The target is a DUF6794 domain-containing protein from Chlorobiaceae.

Target sequence: MPKKSHWPKTIKNATERIIAQMSEEDKRTLRGTNKEELAKFNFGMGVYIRNKFGLFDGNEALMKACALSQHGEIYNIFYGDDPDSAAGVIIEAVWKELKSAA

Starting nanobody sequence, numbered consecutively along the chain: QVQLVESGGGLVQAGDSLRLACAASGITISDYAVGWFRQAPGKEREYIARISRGDGATYYADSVKGRYTISRDNAKNTAYLQMNSLKPEDTANYYCAATDSLLNLMEAKDYKYWGQGTQVTVSS

Folding the sequences together gives this model.
């Protein structure tokens, strides 16, 4: 289990860490993927995010950041228990960053 | 030169357990995701389990969930597949594979390095 002090607490930091770990092949593949098809990465990148960033293990700061990104000012404790949705937010943020940097 | 070498296959009876090993050289196995695949005669290669790179989340195909456990020993540079409650339907050639990709790791084409396979035969 990774130490809590090393988990990213913001979507920006999570995005930066993922991109730093991606190969150039992964970056090309993700850039070429339509937004509607990003869900397919839940079985690879999503698993990595949920486990590496402690989304099942109490990373409340990142869970809250993801909830705010999806719902604006409304935060719901049930969203705080949904690591799959939070991973999806982060996957989309990585995708947006890679497309804008291209 | 990267090599993955499977071992631990053999002939066992239904209900038995077996532990497969995938010894890596030429890479540091913890920097890679490791997947196990199997292929029965006349069938397509089937994804069965994966351990993610780093400190390693696991994922299992429904066909083996609850019976198989993937693990990794970084000091020995080796991944393992513990197979419990074996059935004749588990008879196949078992392959380990590795990749540094983070994307979709459920298909054989997603994996860069492959072992030669080890045969598991489960008699009734």
């Amino acid at each position: 289990m990774p130490k809590k002090s090393h988990w990213p607490k913001t979507i920006k930091n999570a995005t930066e860490r993922i991109i730093a770990q991606m190969s150039e092949e992964d970056k090309r593949t993700l850039r070429g993927t339509n937004k509607e098809e990003l869900a397919k990465f839940n079985f690879g990148m999503g698993v990595y995010i949920r486990n590496k960033f402690g989304l099942f293990d109490g990373n409340e700061a990142l869970m809250k950041a993801c909830a705010l990104s999806q719902h604006g000012e409304i935060y719901n404790i049930f969203y705080g228990d949904d690591p799959d949705s939070a991973a999806g937010v982060i996957i989309e943020a990585v995708w947006k960053e890679l497309k804008s940097a291209a | 030169q990267v090599q993955l070498v499977e071992s631990g296959g053999g002939l066992v009876q239904a209900g038995d357990s077996l532990r497969l090993a995938c010894a890596a050289s030429g890479i540091t196995i913890s920097d890679y995701a490791v997947g196990w695949f199997r292929q029965a005669p006349g069938k397509e290669r089937e994804y069965i389990a994966r351990i993610s790179r780093g400190d390693g989340a696991t994922y299992y195909a429904d066909s083996v969930k609850g019976r198989y456990t993937i693990s990794r020993d970084n000091a020995k540079n080796t991944a393992y597949l513990q197979m419990n409650s074996l059935k004749p339907e588990d008879t196949a050639n078992y392959y380990c594979a590795a990749t540094d990709s983070l994307l979709n790791l459920m298909e054989a084409k997603d994996y860069k390095y492959w072992g030669q396979g080890t045969q598991v035969t489960v008699s009734s």

All structures and effects reported here come from computational prediction, not measurement.

The first design gives the nanobody tyrosine in place of Arg50 in CDR2, with tyrosine in place of Ser101 and arginine in place of Leu103 in CDR3. The original residues have no assignable contacts, because the starting nanobody has no reliable placement on the target. The modelled interaction gets weaker. Placement stays uncertain, so contacts offer no explanation.

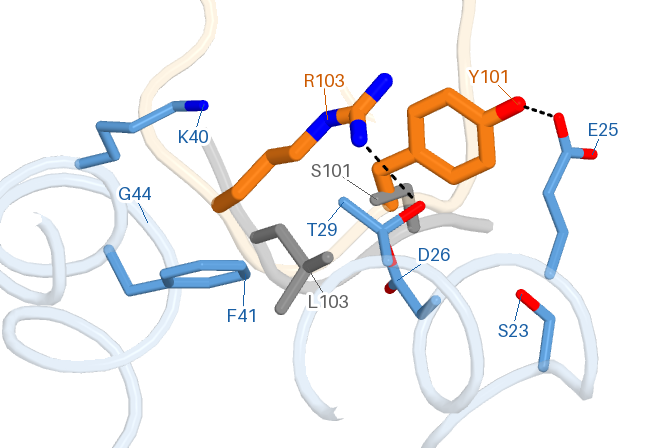
Replacements Arg103 and Tyr101 near target Asp26, Thr29 and Phe41, with old side chains gray, new ones orange and target residues blue. Dashes in these pictures mark polar contacts in a single prediction; some don't hold up in repeat predictions, and the text doesn't count them.

Again from the starting sequence, the second design has valine in place of Asp55 in CDR2, and asparagine in place of Asp100 and methionine in place of Leu103 in CDR3. This is predicted to diminish binding. Two negative charges are gone, but without a dependable pose their role is unknown.

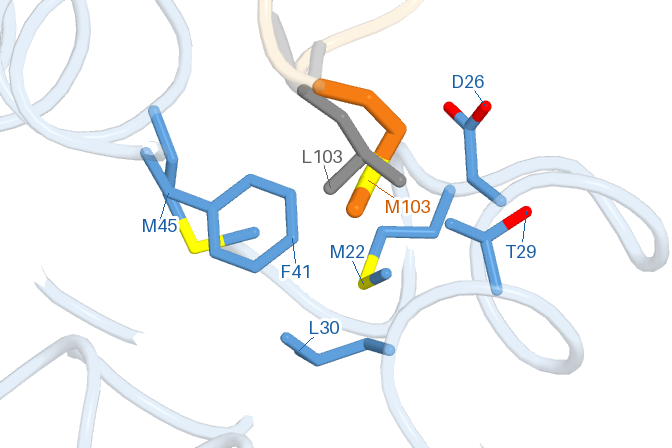
Methionine in place of Leu103, with target Thr29, Phe41 and Met45.

Tyrosine in place of Ser52 in CDR2 is next paired with proline in place of Leu103. Predicted binding falls, and no clear pose emerges. Proline restricts the backbone and cannot donate a hydrogen bond, which might be a handicap here.

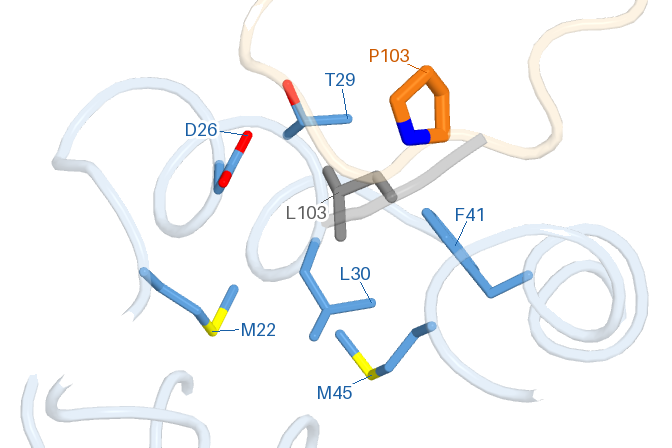
Proline in place of Leu103, with target Asp26, Phe41 and Met45.

The fourth design alters only CDR2, with glycine in place of Asp55 and isoleucine in place of Ala57. The modelled interaction weakens. The complex is still too uncertain to suggest why.

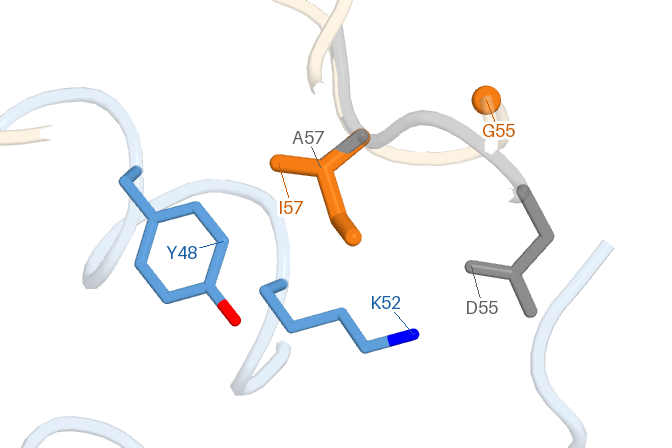
Replacements Ile57 and Gly55 near target Tyr48 and Lys52, with the old binder laid onto the new pose.

Tyrosine in place of Ser52 returns, now with isoleucine in place of Leu102 and aspartate in place of Met106, both in CDR3. Predicted binding is essentially unchanged, and the starting sequence remains the current lead. Contacts do become discernible, however. Tyr52 hydrogen-bonds to the backbone of target Gly44 and rests against Val47 and Tyr48. Ile102 lies against target Met22 and Tyr48, while its backbone hydrogen-bonds to Asp26 and to the Met45 backbone. Asp106 finds no lasting partner.

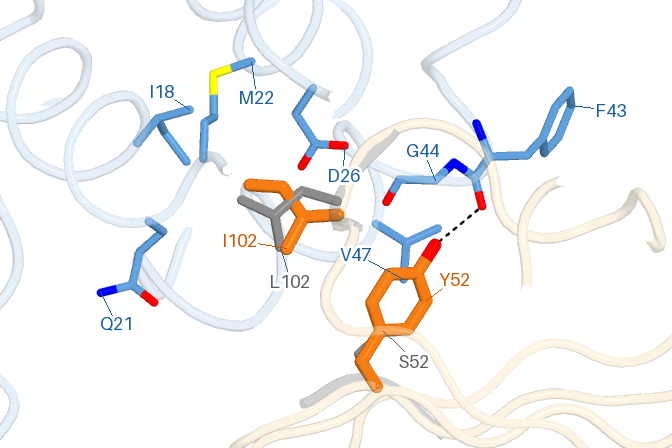
Replacements Ile102 and Tyr52, with target Met22, Asp26, Gly44 and Val47.

The sixth design reworks the starting CDR3 with glycine in place of Ser101, glycine in place of Asn104 and arginine in place of Met106. These replacements are predicted to diminish binding. The pose is unresolved, though the glycines may leave the loop too flexible.

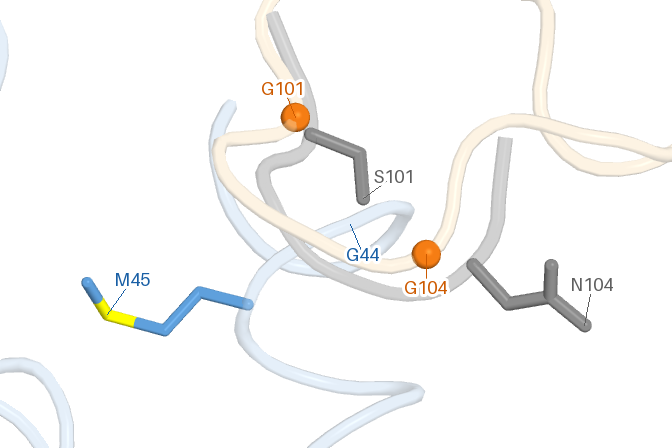
Replacements Gly101 and Gly104 near target Gly44 and Met45, with the old binder laid onto the new pose.

The seventh design adds to the starting sequence tyrosine in place of Ser52, isoleucine in place of Ala57 and isoleucine in place of Leu102. The modelled interaction gets much stronger, and this becomes the current lead. Tyr52 and Ile102 repeat their contacts from the fifth design, with Ile102 also reaching target Gln21 and Met45. Ile57 sits against target Tyr48, Asn51 and Lys52. Together they probably bury the helical surface around Tyr48. The advantage over the fifth design could come from adding Ile57, keeping Met106, or both.

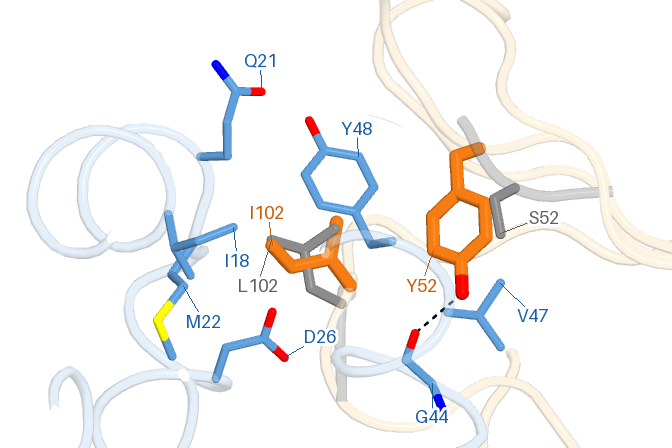
Replacements Ile102 and Tyr52, with target Gln21, Met22, Gly44 and Tyr48.

This lead then receives phenylalanine in place of Tyr52, the partner of target Gly44, Val47 and Tyr48, and isoleucine in place of Leu105, a CDR3 residue touching Gly44. Predicted binding drops sharply. Ile105 still meets Gly44, but Phe52 only grazes Gly44 and Tyr48. Binder Arg50 loses its hydrogen bond to the target Phe43 backbone, and binder Lys112 its salt bridge to Glu25. The missing tyrosine hydroxyl is a likely cause, although it is not tested alone.

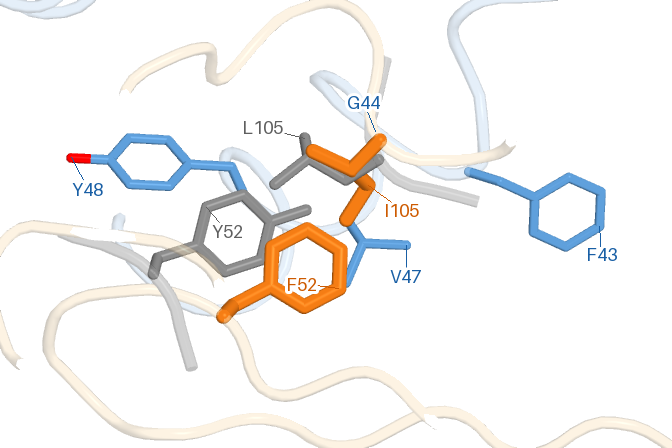
Replacements Phe52 and Ile105, with target Phe43, Gly44, Val47 and Tyr48.

The ninth design has aspartate in place of Arg53, a CDR2 residue hydrogen-bonded to the target Gln21 backbone, and glycine in place of Leu105, which covers Gly44. The modelled interaction gets far weaker. Asp53 forms a salt bridge with target Lys52, but Gly105 loses contact, Ile57 leaves target Tyr48, and the Lys112 salt bridge breaks. The new charge pair apparently cannot offset these losses.

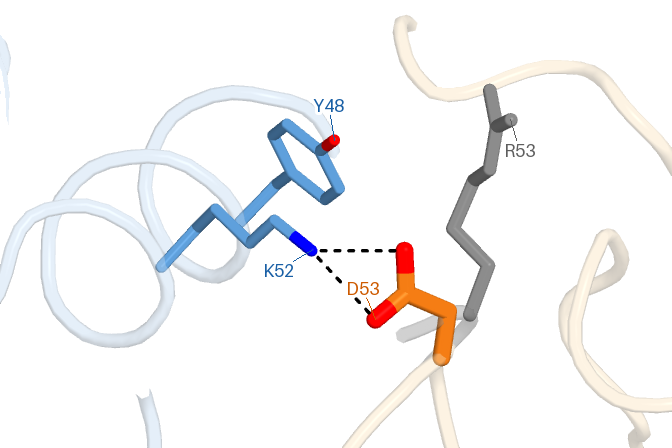
Aspartate in place of Arg53 near target Tyr48 and Lys52, with the old binder laid onto the new pose.

Next come leucine in place of Asp100, which lies near the similarly charged target Glu25, and isoleucine in place of Leu103, which touches target Asp26, Thr29, Leu30, Phe41 and Met45. The pair is predicted to boost binding and enters the current lead. Leu100 merely brushes target Ser23 and Asp26. Ile103 keeps leucine's contacts except Leu30, including a backbone hydrogen bond with Met45. Relief of charge repulsion or a better fit at 103 may outweigh the loss of the Lys112 salt bridge and of Ile102's packing against Met45.

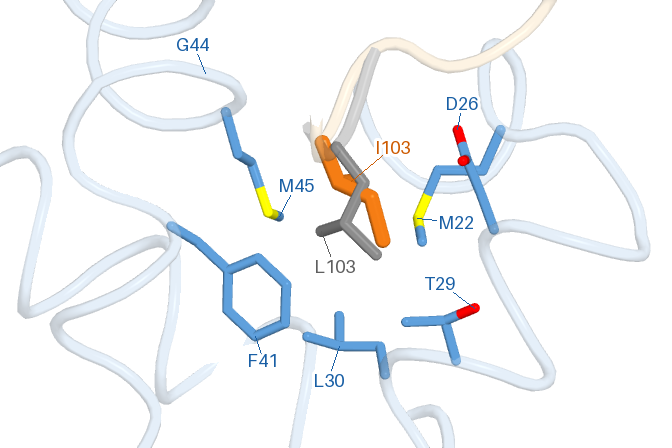
Isoleucine in place of Leu103, with target Asp26, Thr29, Phe41 and Met45.

The eleventh design carries serine in place of Arg53, tryptophan in place of Ile57 and valine in place of Ile102. The outgoing residues all engage the target: Arg53 at Gln21, Ile57 at Tyr48, Asn51 and Lys52, and Ile102 at Gln21, Met22 and Tyr48. A large loss of binding is predicted, and the pose becomes unreliable. Tryptophan may be too bulky or valine too short, but the effects cannot be separated.

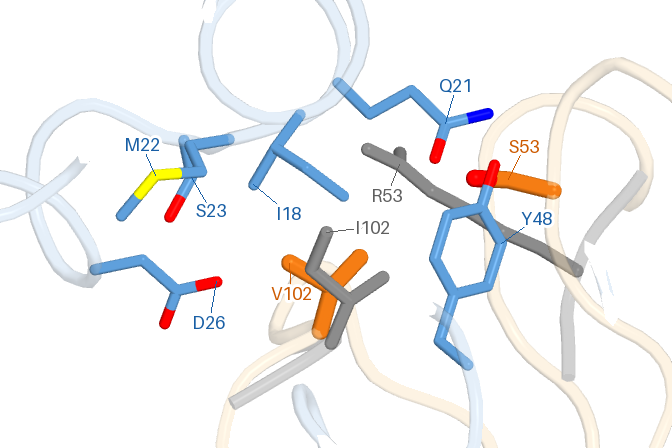
Replacements Val102 and Ser53, with target Gln21, Met22 and Tyr48.

Leucine in place of Asn104, which touches target Phe41, is combined with serine in place of Glu107, a CDR3 residue without a steady partner. The modelled interaction gets stronger, so both join the current lead. Leu104 rests on target Lys40 as well as Phe41, while Ser107 stays unengaged. A nonpolar side chain plausibly suits the aromatic ring and lysine's hydrocarbon stem, though removing the glutamate could also contribute.

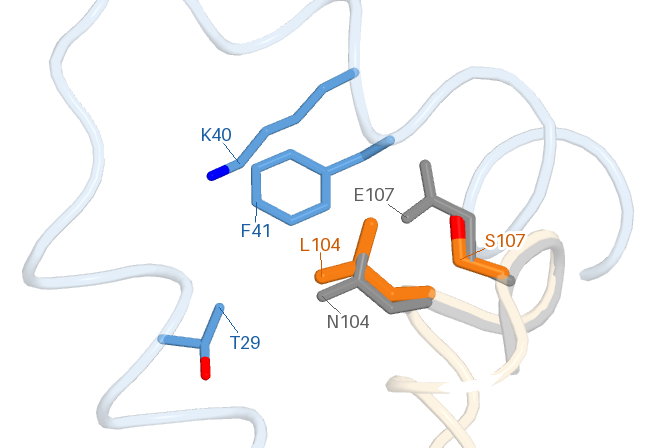
Replacements Leu104 and Ser107, with target Thr29, Lys40 and Phe41.

The thirteenth design uses alanine in place of Tyr52 and valine in place of Ile102, shortening two side chains that flank target Tyr48. Predicted binding declines steeply. No dependable pose survives, consistent with one or both residues anchoring the nanobody.

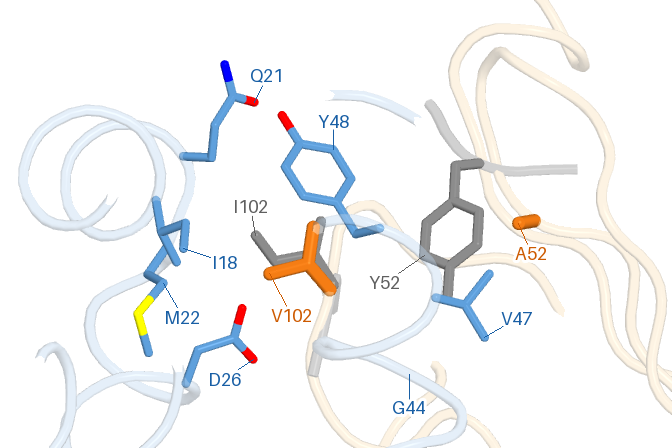
Replacements Val102 and Ala52, with target Met22, Gly44, Val47 and Tyr48.

Another design introduces glycine in place of Asp55, leucine in place of Ile102 and glycine in place of Ile103. Asp55 forms a salt bridge with target Lys52, and both isoleucines hydrogen-bond to the Met45 backbone while packing against neighbouring residues. The combination is predicted to diminish binding greatly. Gly55 makes no contact, Leu102 loses the Met45 bond, and Gly103 retains only that bond. Binder Tyr59 and Leu105 also release target Val47 and Gly44, suggesting that the whole interface loosens.

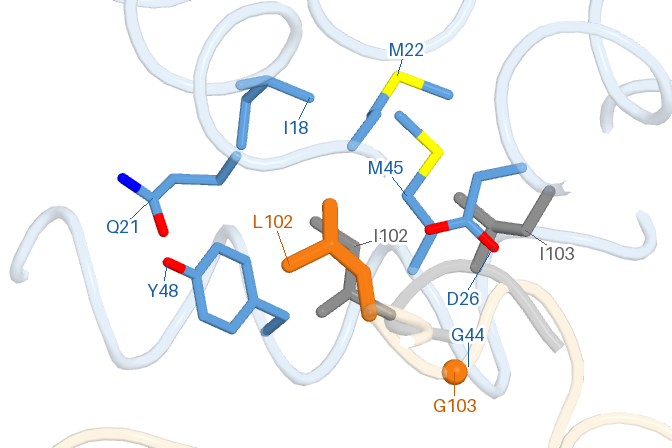
Replacements Leu102 and Gly103, with target Met22, Asp26, Met45 and Tyr48.

The fifteenth design has leucine in place of Ile102, leucine in place of Ile103 and threonine in place of Leu105, the residues gripping target Met45 and Gly44. The modelled interaction is much weaker. Leu103 gains target Met22 and Leu30, but neither new leucine bonds to the Met45 backbone. Thr105 moves to target Lys40 and Phe41, and Leu104 shifts from Phe41 to Gly44. The loop appears to slip out of register, which extra packing does not repay.

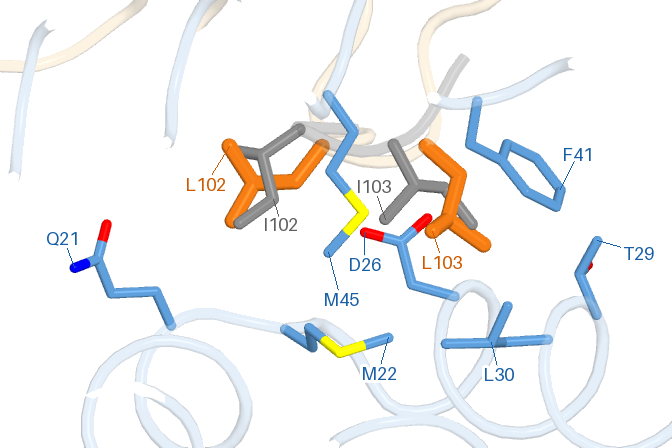
Replacements Leu103 and Leu102, with target Met22, Leu30, Phe41 and Met45.

Serine in place of Tyr52, which engages target Gly44, Val47 and Tyr48, is then tested with leucine in place of Ile103, which lies against Asp26, Thr29, Phe41 and Met45. Predicted binding falls substantially. Leu103 preserves those contacts, whereas Ser52 no longer holds the target. Ile57 also loses target Tyr48 and Lys52, and Ile102 loses Gln21. Serine probably cannot deliver its hydroxyl far enough or substitute for the ring.

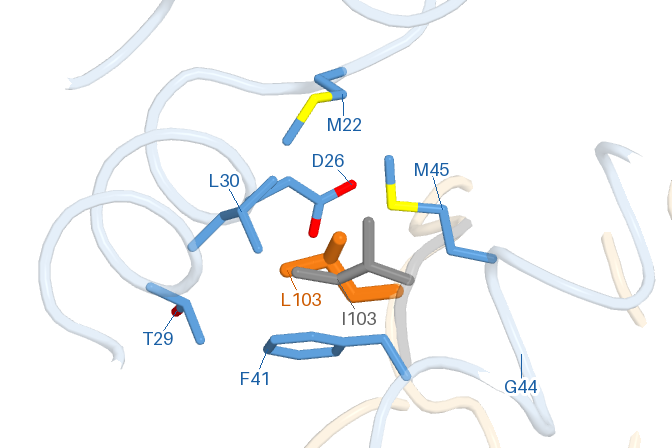
Leucine in place of Ile103, with target Asp26, Thr29, Phe41 and Met45.

The seventeenth design contains leucine in place of Arg53, by now only skimming target Gln21, and phenylalanine in place of Leu104, which rests on Lys40 and Phe41. The modelled interaction weakens severely. With no trustworthy pose, the contacts cannot show which replacement is responsible.

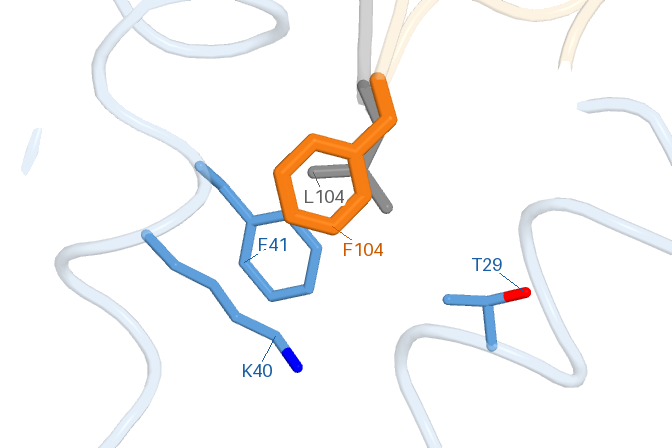
Phenylalanine in place of Leu104, with target Thr29, Lys40 and Phe41.

The twelfth design is the best overall, with a confidently modelled interface and far stronger predicted binding than the starting nanobody. It carries the replacements Tyr52, Ile57, Leu100, Ile102, Ile103, Leu104 and Ser107.

Final sequence: QVQLVESGGGLVQAGDSLRLACAASGITISDYAVGWFRQAPGKEREYIARIYRGDGITYYADSVKGRYTISRDNAKNTAYLQMNSLKPEDTANYYCAATLSIILLMSAKDYKYWGQGTQVTVSS

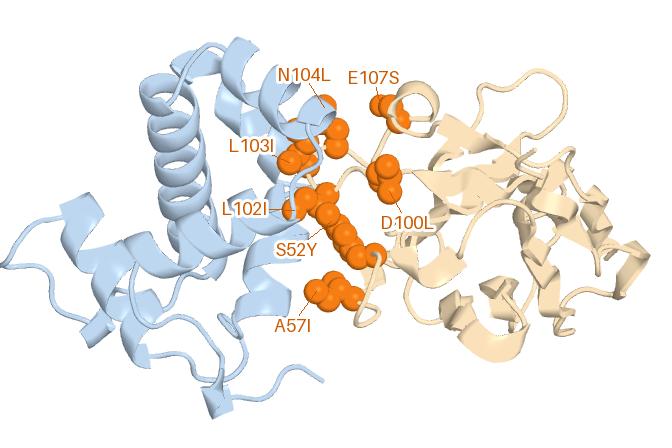
The final complex, with the target pale blue, the binder pale orange and side chains that differ from the start as orange spheres.

The predictions favor a binder that covers the target's helical surface with nonpolar side chains and hydrogen-bonds to its Phe43, Gly44 and Met45 backbone. In CDR2, they favor tyrosine at 52, offering both ring and hydroxyl, and isoleucine at 57 against target Tyr48. The retained Arg50, Asp55 and Tyr59 add contacts with target Phe43, Lys52 and Val47, respectively.

In CDR3, the preference is for isoleucines at 102 and 103, bonded to the target Met45 backbone, and leucines at 104 and 105 over target Lys40, Phe41 and Gly44. Binder Ser101 hydrogen-bonds to target Asp26, and Met106 covers Phe43. Although every replacement is tested in combination, the predictions argue against a negative charge at 100 near target Glu25, removing the ring or hydroxyl at 52, shortening 102 or reverting it to leucine, replacing Arg53, and putting glycine in the contacting loops.